Design review of an antibody Fv against a Burkholderiales Cro/CI family regulator

The target was a Cro/CI family transcriptional regulator from Burkholderiales, or possibly one domain of it. The site covered its N-terminal loop, the first helical stretch, the turn into the next helix and a separate loop later in the chain. All structures and binding outcomes here are computed predictions, with no experimental affinity measurements behind them.

Target sequence: MDMSLTPLDEATKIIGSQVALAHQLGVTKAAVAQWKLEGRRVPAEHCPVIERLTDGQVRCEDLRPDIDWAYLRLSASHPA

Starting Fv: VH: EVKLVESEGGLVQPGSSMKFSCTASGFTFSKYWMAWVRQVPGKGLEWVANIRYDGSSTDYLDSLKSRFIISRDNAKNILYLQMSSLKSEDTATYYCARDTVYNPMDYWGQGTTLTVSS VL: DIVMTQSQKFMSTSVGDRVSVTCKASQNVYDSLAWYQQKPGQSPKALIYSATSRFSGVPDRFTGSGSGTDFTLTINNVQSEDLAYFCQQSINGRATFGGGTKLEIK

Co-folded model of the target and the binder:
């Protein structure tokens, strides 16, 4: 099997499966599968959770390069 | 054809260090996560460590992380395992393996044997 | 750690038989389960990923089933070789393997 790793595929690998990832995001496996289709994207609200679940290995910027994450990171001042 | 070849094993004394290398060919090495897995005599397989395709992230079996270091050279297509403070329980056949997005390792080397004995 | 248990270490069978190799996880691993075959003196070969999917080139006499904690590899038309089978889970990137099941051909 030759696999080209998209950011979402990498997150799936790190978490362990597409079903496990969907469960941790509170969505269905079908929703995750839909995000992998051409022209589709990971919803922005899930990107920070995916970054946290992967210990920063898959970043919001990888998942959604169209969003200005740099701005959000610079303005972040809230405690955990 | 995908090919993974581990460096020669050996017999060492407890407390010694050793480094294995694994030369990869037949695929784009820098696109794949890689792993080391060992098979202890009389026991099953034990995952040792893995490394992200660009080398930016590593993970280890908890009991080994203080003594083992996985690394890669994507320019030379070589995976490494540096082992220090070796113990008799590290005696095993060590396999270099190509990792997949579905998490089973689809190609394995022939294995190389480390024996740690007084 | 997630412990993978293959309760039968050895199974006696005959060429042409159907056998089922079982694997139990100590906690939910969803479908993050793979099966490997290993011949004596050789490295493992991947058969099944995602609990039920065959790798390319793997004969359809190998069938994976189960989810969650209980998994089965069913082997139809057993061949005349001494082979071992191992399961593996990979939740959170931390692979653990079952202890293996060896088929003994009578």
């Amino acid at each position: 099997m030759d696999m080209s790793l998209t950011p979402l595929d990498e997150a799936t690998k790190i978490i362990g499966s597409q079903v496990a990832l969907a469960h941790q995001l509170g969505v269905t496996k079908a929703a995750v599968a839909q995000w992998k289709l051409e022209g589709r994207r990971v919803p922005a609200e899930h990107c920070p959770v995916i970054e946290r679940l992967t210990d920063g290995q898959v970043r919001c910027e990888d998942l959604r390069p169209d969003i200005d994450w740099a701005y959000l990171r610079l303005s972040a001042s809230h405690p955990a | 054809e995908v090919k993974l070849v581990e460096s020669e094993g050996g017999l060492v004394q407890p407390g010694s260090s050793m480094k294995f290398s694994c030369t990869a060919s037949g695929f784009t090495f820098s696109k794949y996560w890689m792993a080391w897995v060992r098979q202890v005599p009389g026991k099953g397989l034990e995952w040792v460590a893995n490394i992200r395709y660009d080398g930016s992230s590593t993970d280890y079996l908890d009991s080994l992380k203080s003594r083992f270091i996985i690394s890669r050279d994507n320019a030379k297509n070589i995976l490494y395992l540096q082992m220090s403070s070796l113990k008799s329980e590290d005696t095993a056949t060590y396999y270099c393996a190509r990792d997949t997005v579905y998490n089973p390792m689809d190609y394995w080397g022939q294995g190389t044997t480390l024996t740690v004995s007084s | 750690d997630i412990v993978m248990t293959q309760s039968q270490k050895f199974m006696s069978t005959s060429v042409g038989d159907r056998v089922s190799v079982t694997c139990k996880a100590s906690q939910n691993v969803y479908d993050s389960l793979a099966w490997y075959q290993q011949k004596p003196g050789q490295s493992p070969k991947a058969l099944i990923y995602s609990a039920t999917s065959r790798f390319s080139g793997v004969p359809d006499r190998f069938t994976g089933s189960g989810s969650g904690t209980d998994f089965t590899l069913t082997i139809n038309n057993v061949q005349s070789e001494d082979l071992a089978y191992f399961c593996q889970q990979s939740i959170n990137g931390r692979a653990t393997f079952g202890g293996g099941t060896k088929l003994e051909i009578k």

Numbering runs sequentially along each chain, not by an antibody scheme. Residues labelled heavy-chain or light-chain belong to the binder, and all others to the target. In the starting model, the heavy chain gathered around Glu10 and Lys13 and reached Leu5 and Gln57, while the light chain followed the backbone from Ile14 to Gly16 and continued over Ser17, Val19, Ala20 and His23. Each candidate was made from, and compared with, the best design so far, called the parent.

With light-chain Ser90→Asp, predicted binding went down sharply, and no reliable pose emerged. The CDR-L3 serine had only grazed Ile15 and Gly16. A carboxylate may have been costly to bury beside that uncharged turn, or may have disturbed the loop. The swap was dropped.

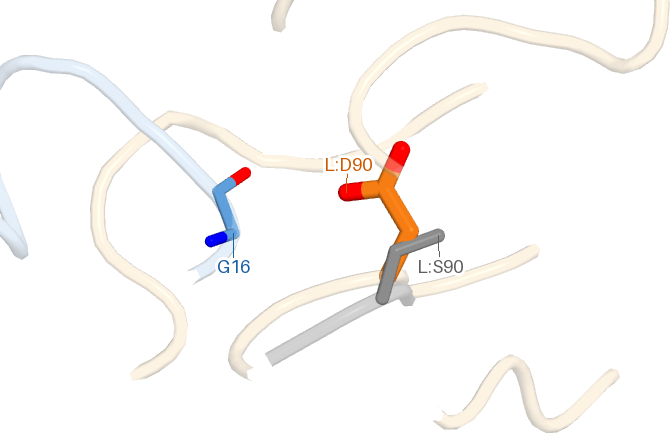
Light-chain Ser90→Asp near Gly16, laid onto the parent's pose, with the old side chain gray, the new one orange and target residues blue, as in all close-ups. Each close-up shows one of several predicted models, with close polar atoms joined by dashes; the description keeps to bonds found in a majority of the models.

Given heavy-chain Tyr32→Lys + Asp99→Leu + Val101→Ile and light-chain Ile91→Arg, the binder's modelled hold loosened greatly. No dependable pose was found. In the parent, heavy-chain Asp99 in CDR-H3 had formed a salt bridge with Lys13, which leucine cannot make. Heavy-chain Val101 had rested on Leu5 and Asp9, and the other two positions had made only glancing contact. The lost charge pair was a plausible cause, but the swaps were not separated, and none was kept.

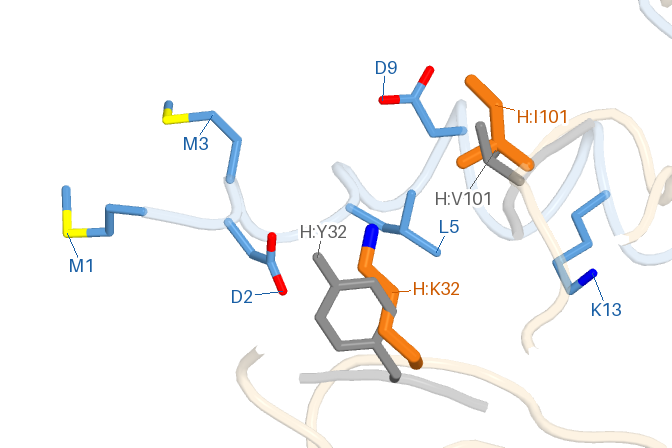
Heavy-chain Val101→Ile and Tyr32→Lys, with Met1, Asp2, Met3, Leu5, Asp9 and Lys13.

In the variant with heavy-chain Tyr32→Asn + Tyr53→Ile + Tyr102→Arg and light-chain Ser90→Asn, the predicted interaction was weakened. Heavy-chain Tyr53 in CDR-H2 had packed against Leu5 and Glu10 and hydrogen-bonded to Glu10, whereas isoleucine merely brushed Leu5. Heavy-chain position 102 lost its contact with Met1, and both new asparagines stayed marginal. Heavy-chain Asn103 also lost its hydrogen bonds to Lys13. New contacts elsewhere, with Leu5 and Ile14, apparently did not compensate, and the parent stayed.

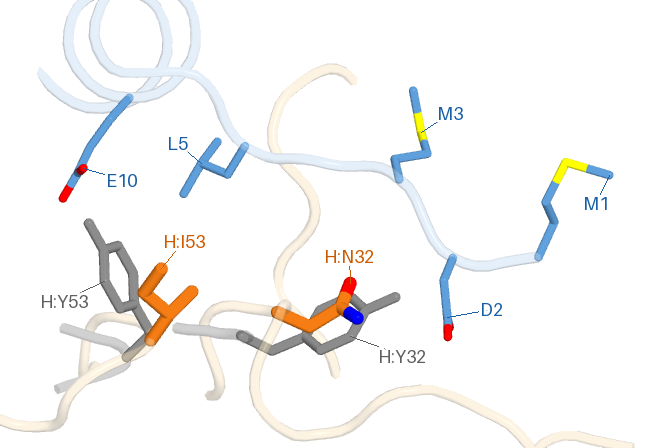
Heavy-chain Tyr53→Ile and Tyr32→Asn, with Met1, Asp2, Met3, Leu5 and Glu10.

After heavy-chain Tyr53→Arg, the predicted affinity was higher. Arginine kept the packing on Leu5 and Glu10, replaced the hydrogen bond to Glu10 with a salt bridge, and hydrogen-bonded to the Leu5 backbone. Nearby, heavy-chain Trp33 gained a hydrogen bond to Glu10, and heavy-chain Arg52 gained one to the Gln57 backbone. A long side chain with a positive tip seemed well suited to a leucine lying beside an acid. This candidate became the parent.

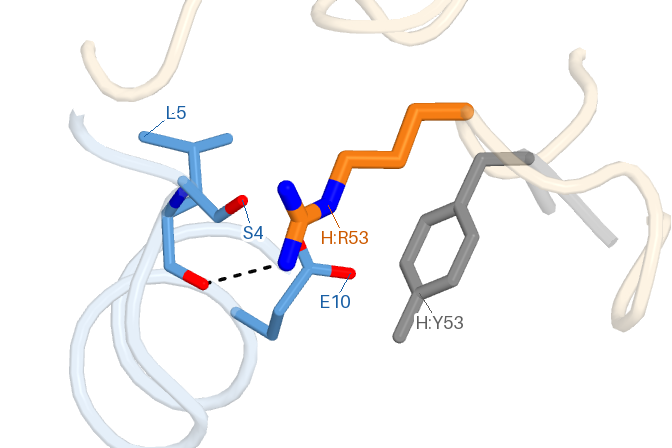
Heavy-chain Tyr53→Arg, with Ser4, Leu5 and Glu10.

With light-chain Tyr30→Phe + Ser90→Asn + Ile91→Met + Asn92→Asp, computed binding fell steeply. In CDR-L1, phenylalanine still covered Val19, Ala20 and His23, but lacked the hydroxyl that had bonded to His23. In CDR-L3, the asparagine remained peripheral, the methionine settled on Ala20, and the aspartate kept the backbone hydrogen bond to Ile15. Light-chain Asp31 even gained a salt bridge with Lys29. The contacts did not explain so large a loss, and the set was discarded.

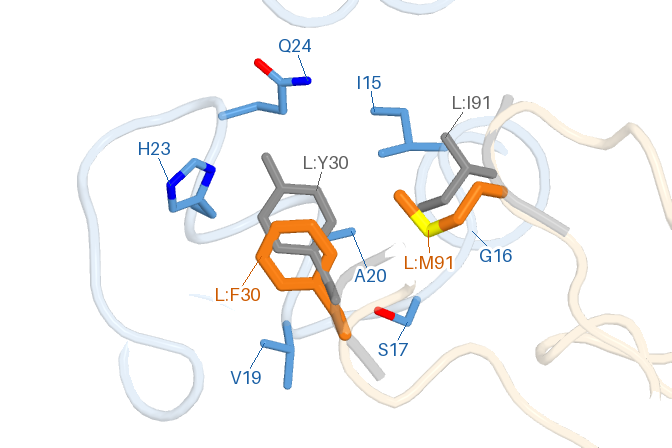
Light-chain Tyr30→Phe and Ile91→Met, with Ile15, Gly16, Ser17, Val19, Ala20, His23 and Gln24.

Once heavy-chain Arg52→Ala was present, the predicted hold was far looser. This CDR-H2 arginine had linked two parts of the site, pairing with Glu10 and hydrogen-bonding to the Gln57 backbone. Alanine made no lasting contact. Its arginine neighbour evidently could not stand in for it, and heavy-chain Arg52 was retained.

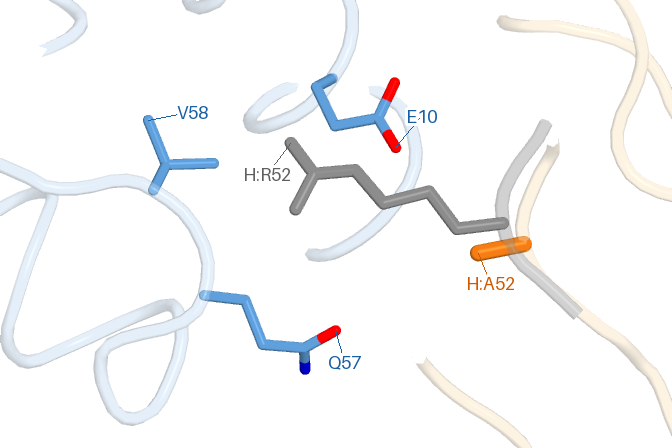
Heavy-chain Arg52→Ala, with Glu10, Gln57 and Val58.

In the variant with heavy-chain Val101→Ile and light-chain Asp31→Glu + Ile91→Met + Asn92→Gly, the modelled interaction was strengthened. The larger isoleucine spread from Leu5 onto Met3 and Asp9. The longer glutamate kept the hydrogen bond to Ser17 and the packing on Val19, while adding packing on Ser17 and a hydrogen bond to the Gln18 backbone. Methionine lay against Ser17, where its predecessor had only skimmed the surface, and glycine preserved the backbone bond to Ile15. Light-chain Tyr30 lost its bond to His23, and light-chain Ser32 its packing on Gly16. Extra reach may have helped, though this candidate could not apportion the credit. All four swaps passed into the new parent.

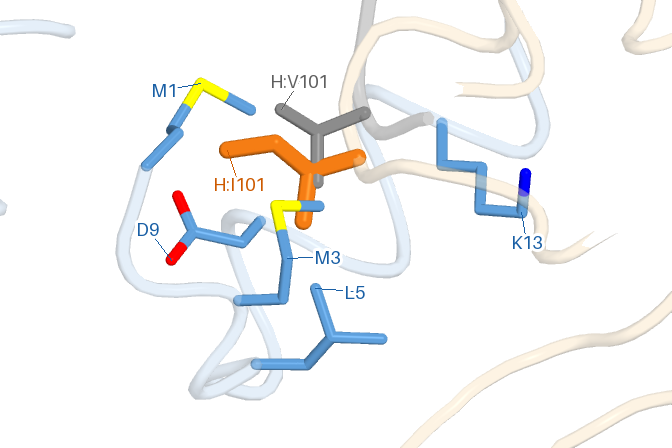
Heavy-chain Val101→Ile, with Met1, Met3, Leu5, Asp9 and Lys13.

After heavy-chain Arg53→Tyr + Thr100→Ser + Tyr102→Asp and light-chain Gly92→Tyr, the expected affinity was much lower, with no credible pose. The reversal removed a salt bridge to Glu10. Heavy-chain Thr100 and light-chain Gly92 had made backbone hydrogen bonds with Lys13 and Ile15, and new side chains could have shifted those loops. Heavy-chain Tyr102 had no stable contact to lose in this parent. Blame could not be assigned, and the parent stood.

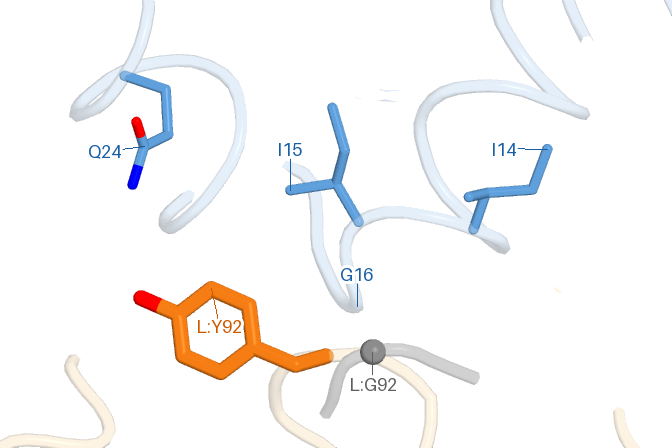
Light-chain Gly92→Tyr, with Ile14, Ile15, Gly16 and Gln24.

With light-chain Tyr30→Asn, predicted binding dropped a long way. The ring had covered Val19 and Ala20, while the small polar amide just brushed Ser17 and Ala20. Light-chain Glu31 also lost its hold on Ser17, and heavy-chain Arg53 its packing on Leu5. The tyrosine therefore seemed to steady contacts beyond its own, and it was kept.

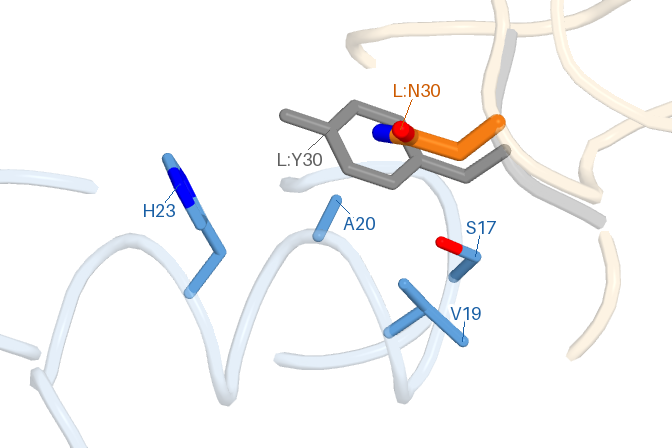
Light-chain Tyr30→Asn, with Ser17, Val19, Ala20 and His23.

Given light-chain Glu31→Gln, the computed hold slackened severely, and no trustworthy pose remained. Glutamine is about the same size but neutral, which pointed to the charge. Ser17 and Gln18 sit at the start of a helix, where free backbone NH groups tend to favor a carboxylate, and the glutamate had hydrogen-bonded to both residues. It stayed in place.

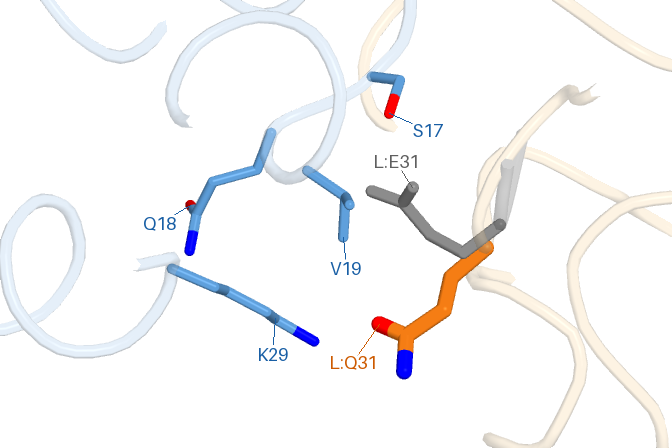
Light-chain Glu31→Gln laid onto the parent's pose, with Ser17, Gln18, Val19 and Lys29.

In the light-chain Tyr30→Leu variant, the predicted interaction was greatly weakened, leaving no convincing pose. Leucine is nonpolar, like the Val19 and Ala20 patch, but is shorter and branched. Taken with the asparagine result, this suggested that the patch needed the ring's reach or flat face as well as hydrophobicity. The swap was rejected.

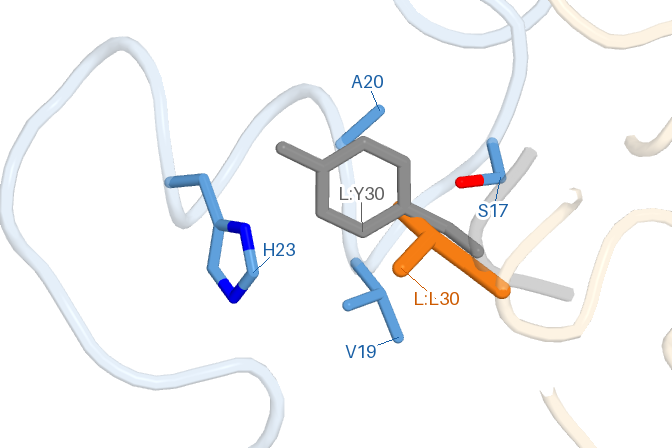
Light-chain Tyr30→Leu, with Ser17, Val19, Ala20 and His23.

After light-chain Gly92→Pro, the modelled affinity was far lower, and the complex had no reliable pose. This position had bonded to Ile15 backbone to backbone, whether it held asparagine, aspartate or glycine. Proline lacks a backbone NH and restricts the chain's angles, either of which could have spoiled the pairing. Glycine remained.

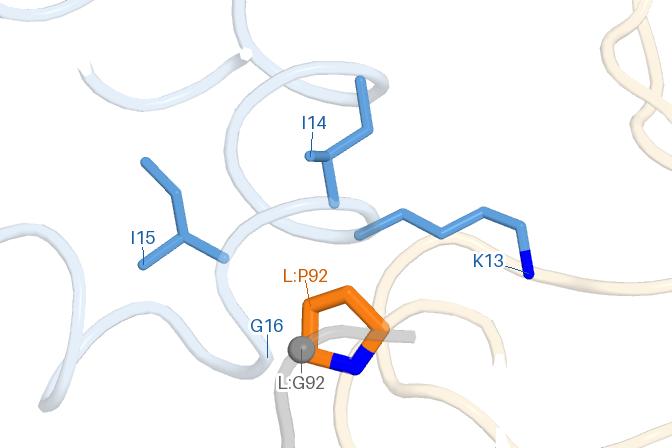
Light-chain Gly92→Pro, with Lys13, Ile14, Ile15 and Gly16.

With the reversal light-chain Met91→Ile, predicted binding went down heavily. Packing on Ser17 gave way to faint contact with Ile15, Gly16 and Ala20. The flexible, unbranched methionine probably reached a surface that isoleucine could not. This isolated its value in the current parent, where it stayed, although it had also appeared in an earlier set that fared badly.

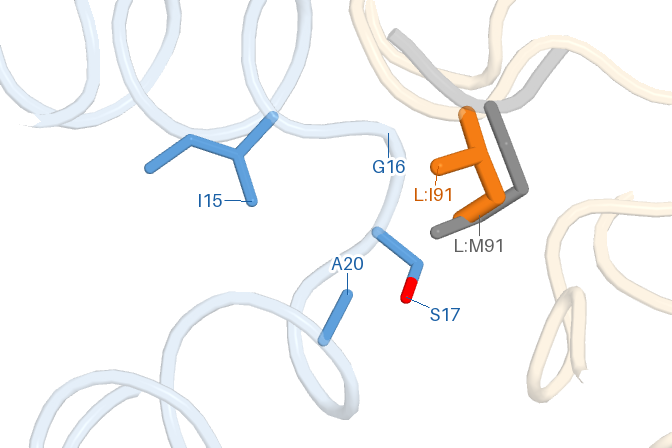
Light-chain Met91→Ile, with Ile15, Gly16, Ser17 and Ala20.

Once heavy-chain Thr100→Asn + Asn103→Glu and light-chain Tyr30→Phe + Tyr49→Arg were present, the expected hold loosened substantially. The pose shifted, and heavy-chain positions 100 and 103 lost their hydrogen bonds to Lys13. The new glutamate made no stable contact despite its complementary charge. The phenylalanine lay on Val19 and Lys29, and light-chain position 49, in the framework, remained disengaged. Light-chain Glu31 lost its bond to Ser17, while heavy-chain Ile101 gained packing on Thr12 and Lys13 and heavy-chain Tyr102 bonded to Lys36. Disruption around Lys13 was a plausible cause, though not an isolated one. Nothing was carried forward.

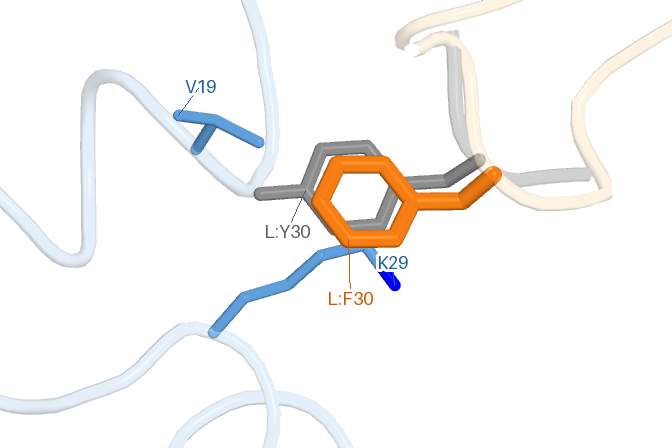
Light-chain Tyr30→Phe, with Val19 and Lys29 and the old binder laid onto the new pose.

In the heavy-chain Tyr102→Arg variant, the computed interaction was weakened. Neither side chain made a persistent contact from this CDR-H3 position, so the contacts offered no explanation. The parent was retained.

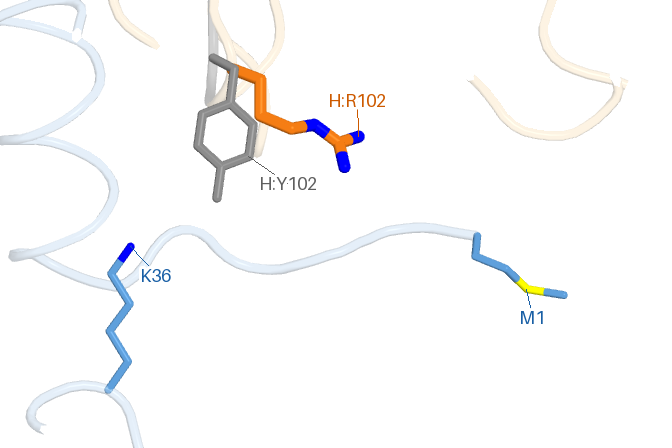
Heavy-chain Tyr102→Arg, with Met1 and Lys36.

The best design carried heavy-chain Tyr53→Arg + Val101→Ile and light-chain Asp31→Glu + Ile91→Met + Asn92→Gly. It was predicted to bind far better than the start, with moderate confidence in its modelled interface.

Final Fv: VH: EVKLVESEGGLVQPGSSMKFSCTASGFTFSKYWMAWVRQVPGKGLEWVANIRRDGSSTDYLDSLKSRFIISRDNAKNILYLQMSSLKSEDTATYYCARDTIYNPMDYWGQGTTLTVSS VL: DIVMTQSQKFMSTSVGDRVSVTCKASQNVYESLAWYQQKPGQSPKALIYSATSRFSGVPDRFTGSGSGTDFTLTINNVQSEDLAYFCQQSMGGRATFGGGTKLEIK

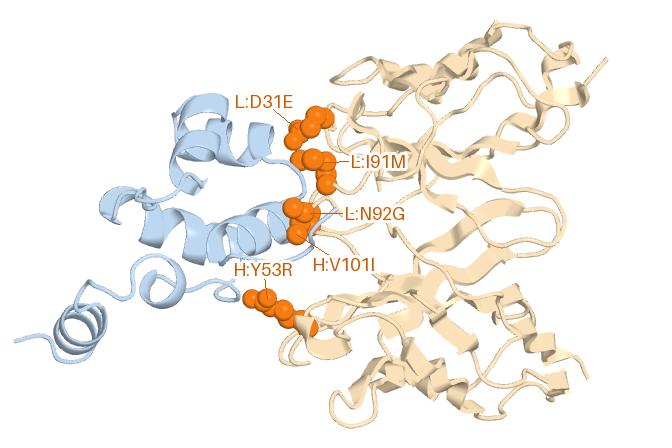
The whole final complex, with the target pale blue, the binder pale orange and the side chains that differ from the start as orange spheres.

On the heavy chain, the predictions favored arginines at 52 and 53 to pair with Glu10 and reach the Gln57 and Leu5 backbones. The best model also had heavy-chain Trp33 over Glu10, Lys13 and Ile14, heavy-chain Asp99, Thr100 and Asn103 around Lys13, and heavy-chain Ile101 on Met3, Leu5 and Asp9, although none of these was tested alone. On the light chain, they favored tyrosine at 30 over Val19 and Ala20, a carboxylate at 31 beside Ser17 and Gln18, methionine at 91 against Ser17, and a backbone at 92 and 93 free to pair with Ile15 and Ile14. They argued against shortening heavy-chain Arg52, disturbing the polar contacts to Lys13 or placing arginine at heavy-chain 102. On the light chain, the changes to avoid were losing the ring at 30, neutralizing 31, and introducing aspartate at 90 or proline at 92.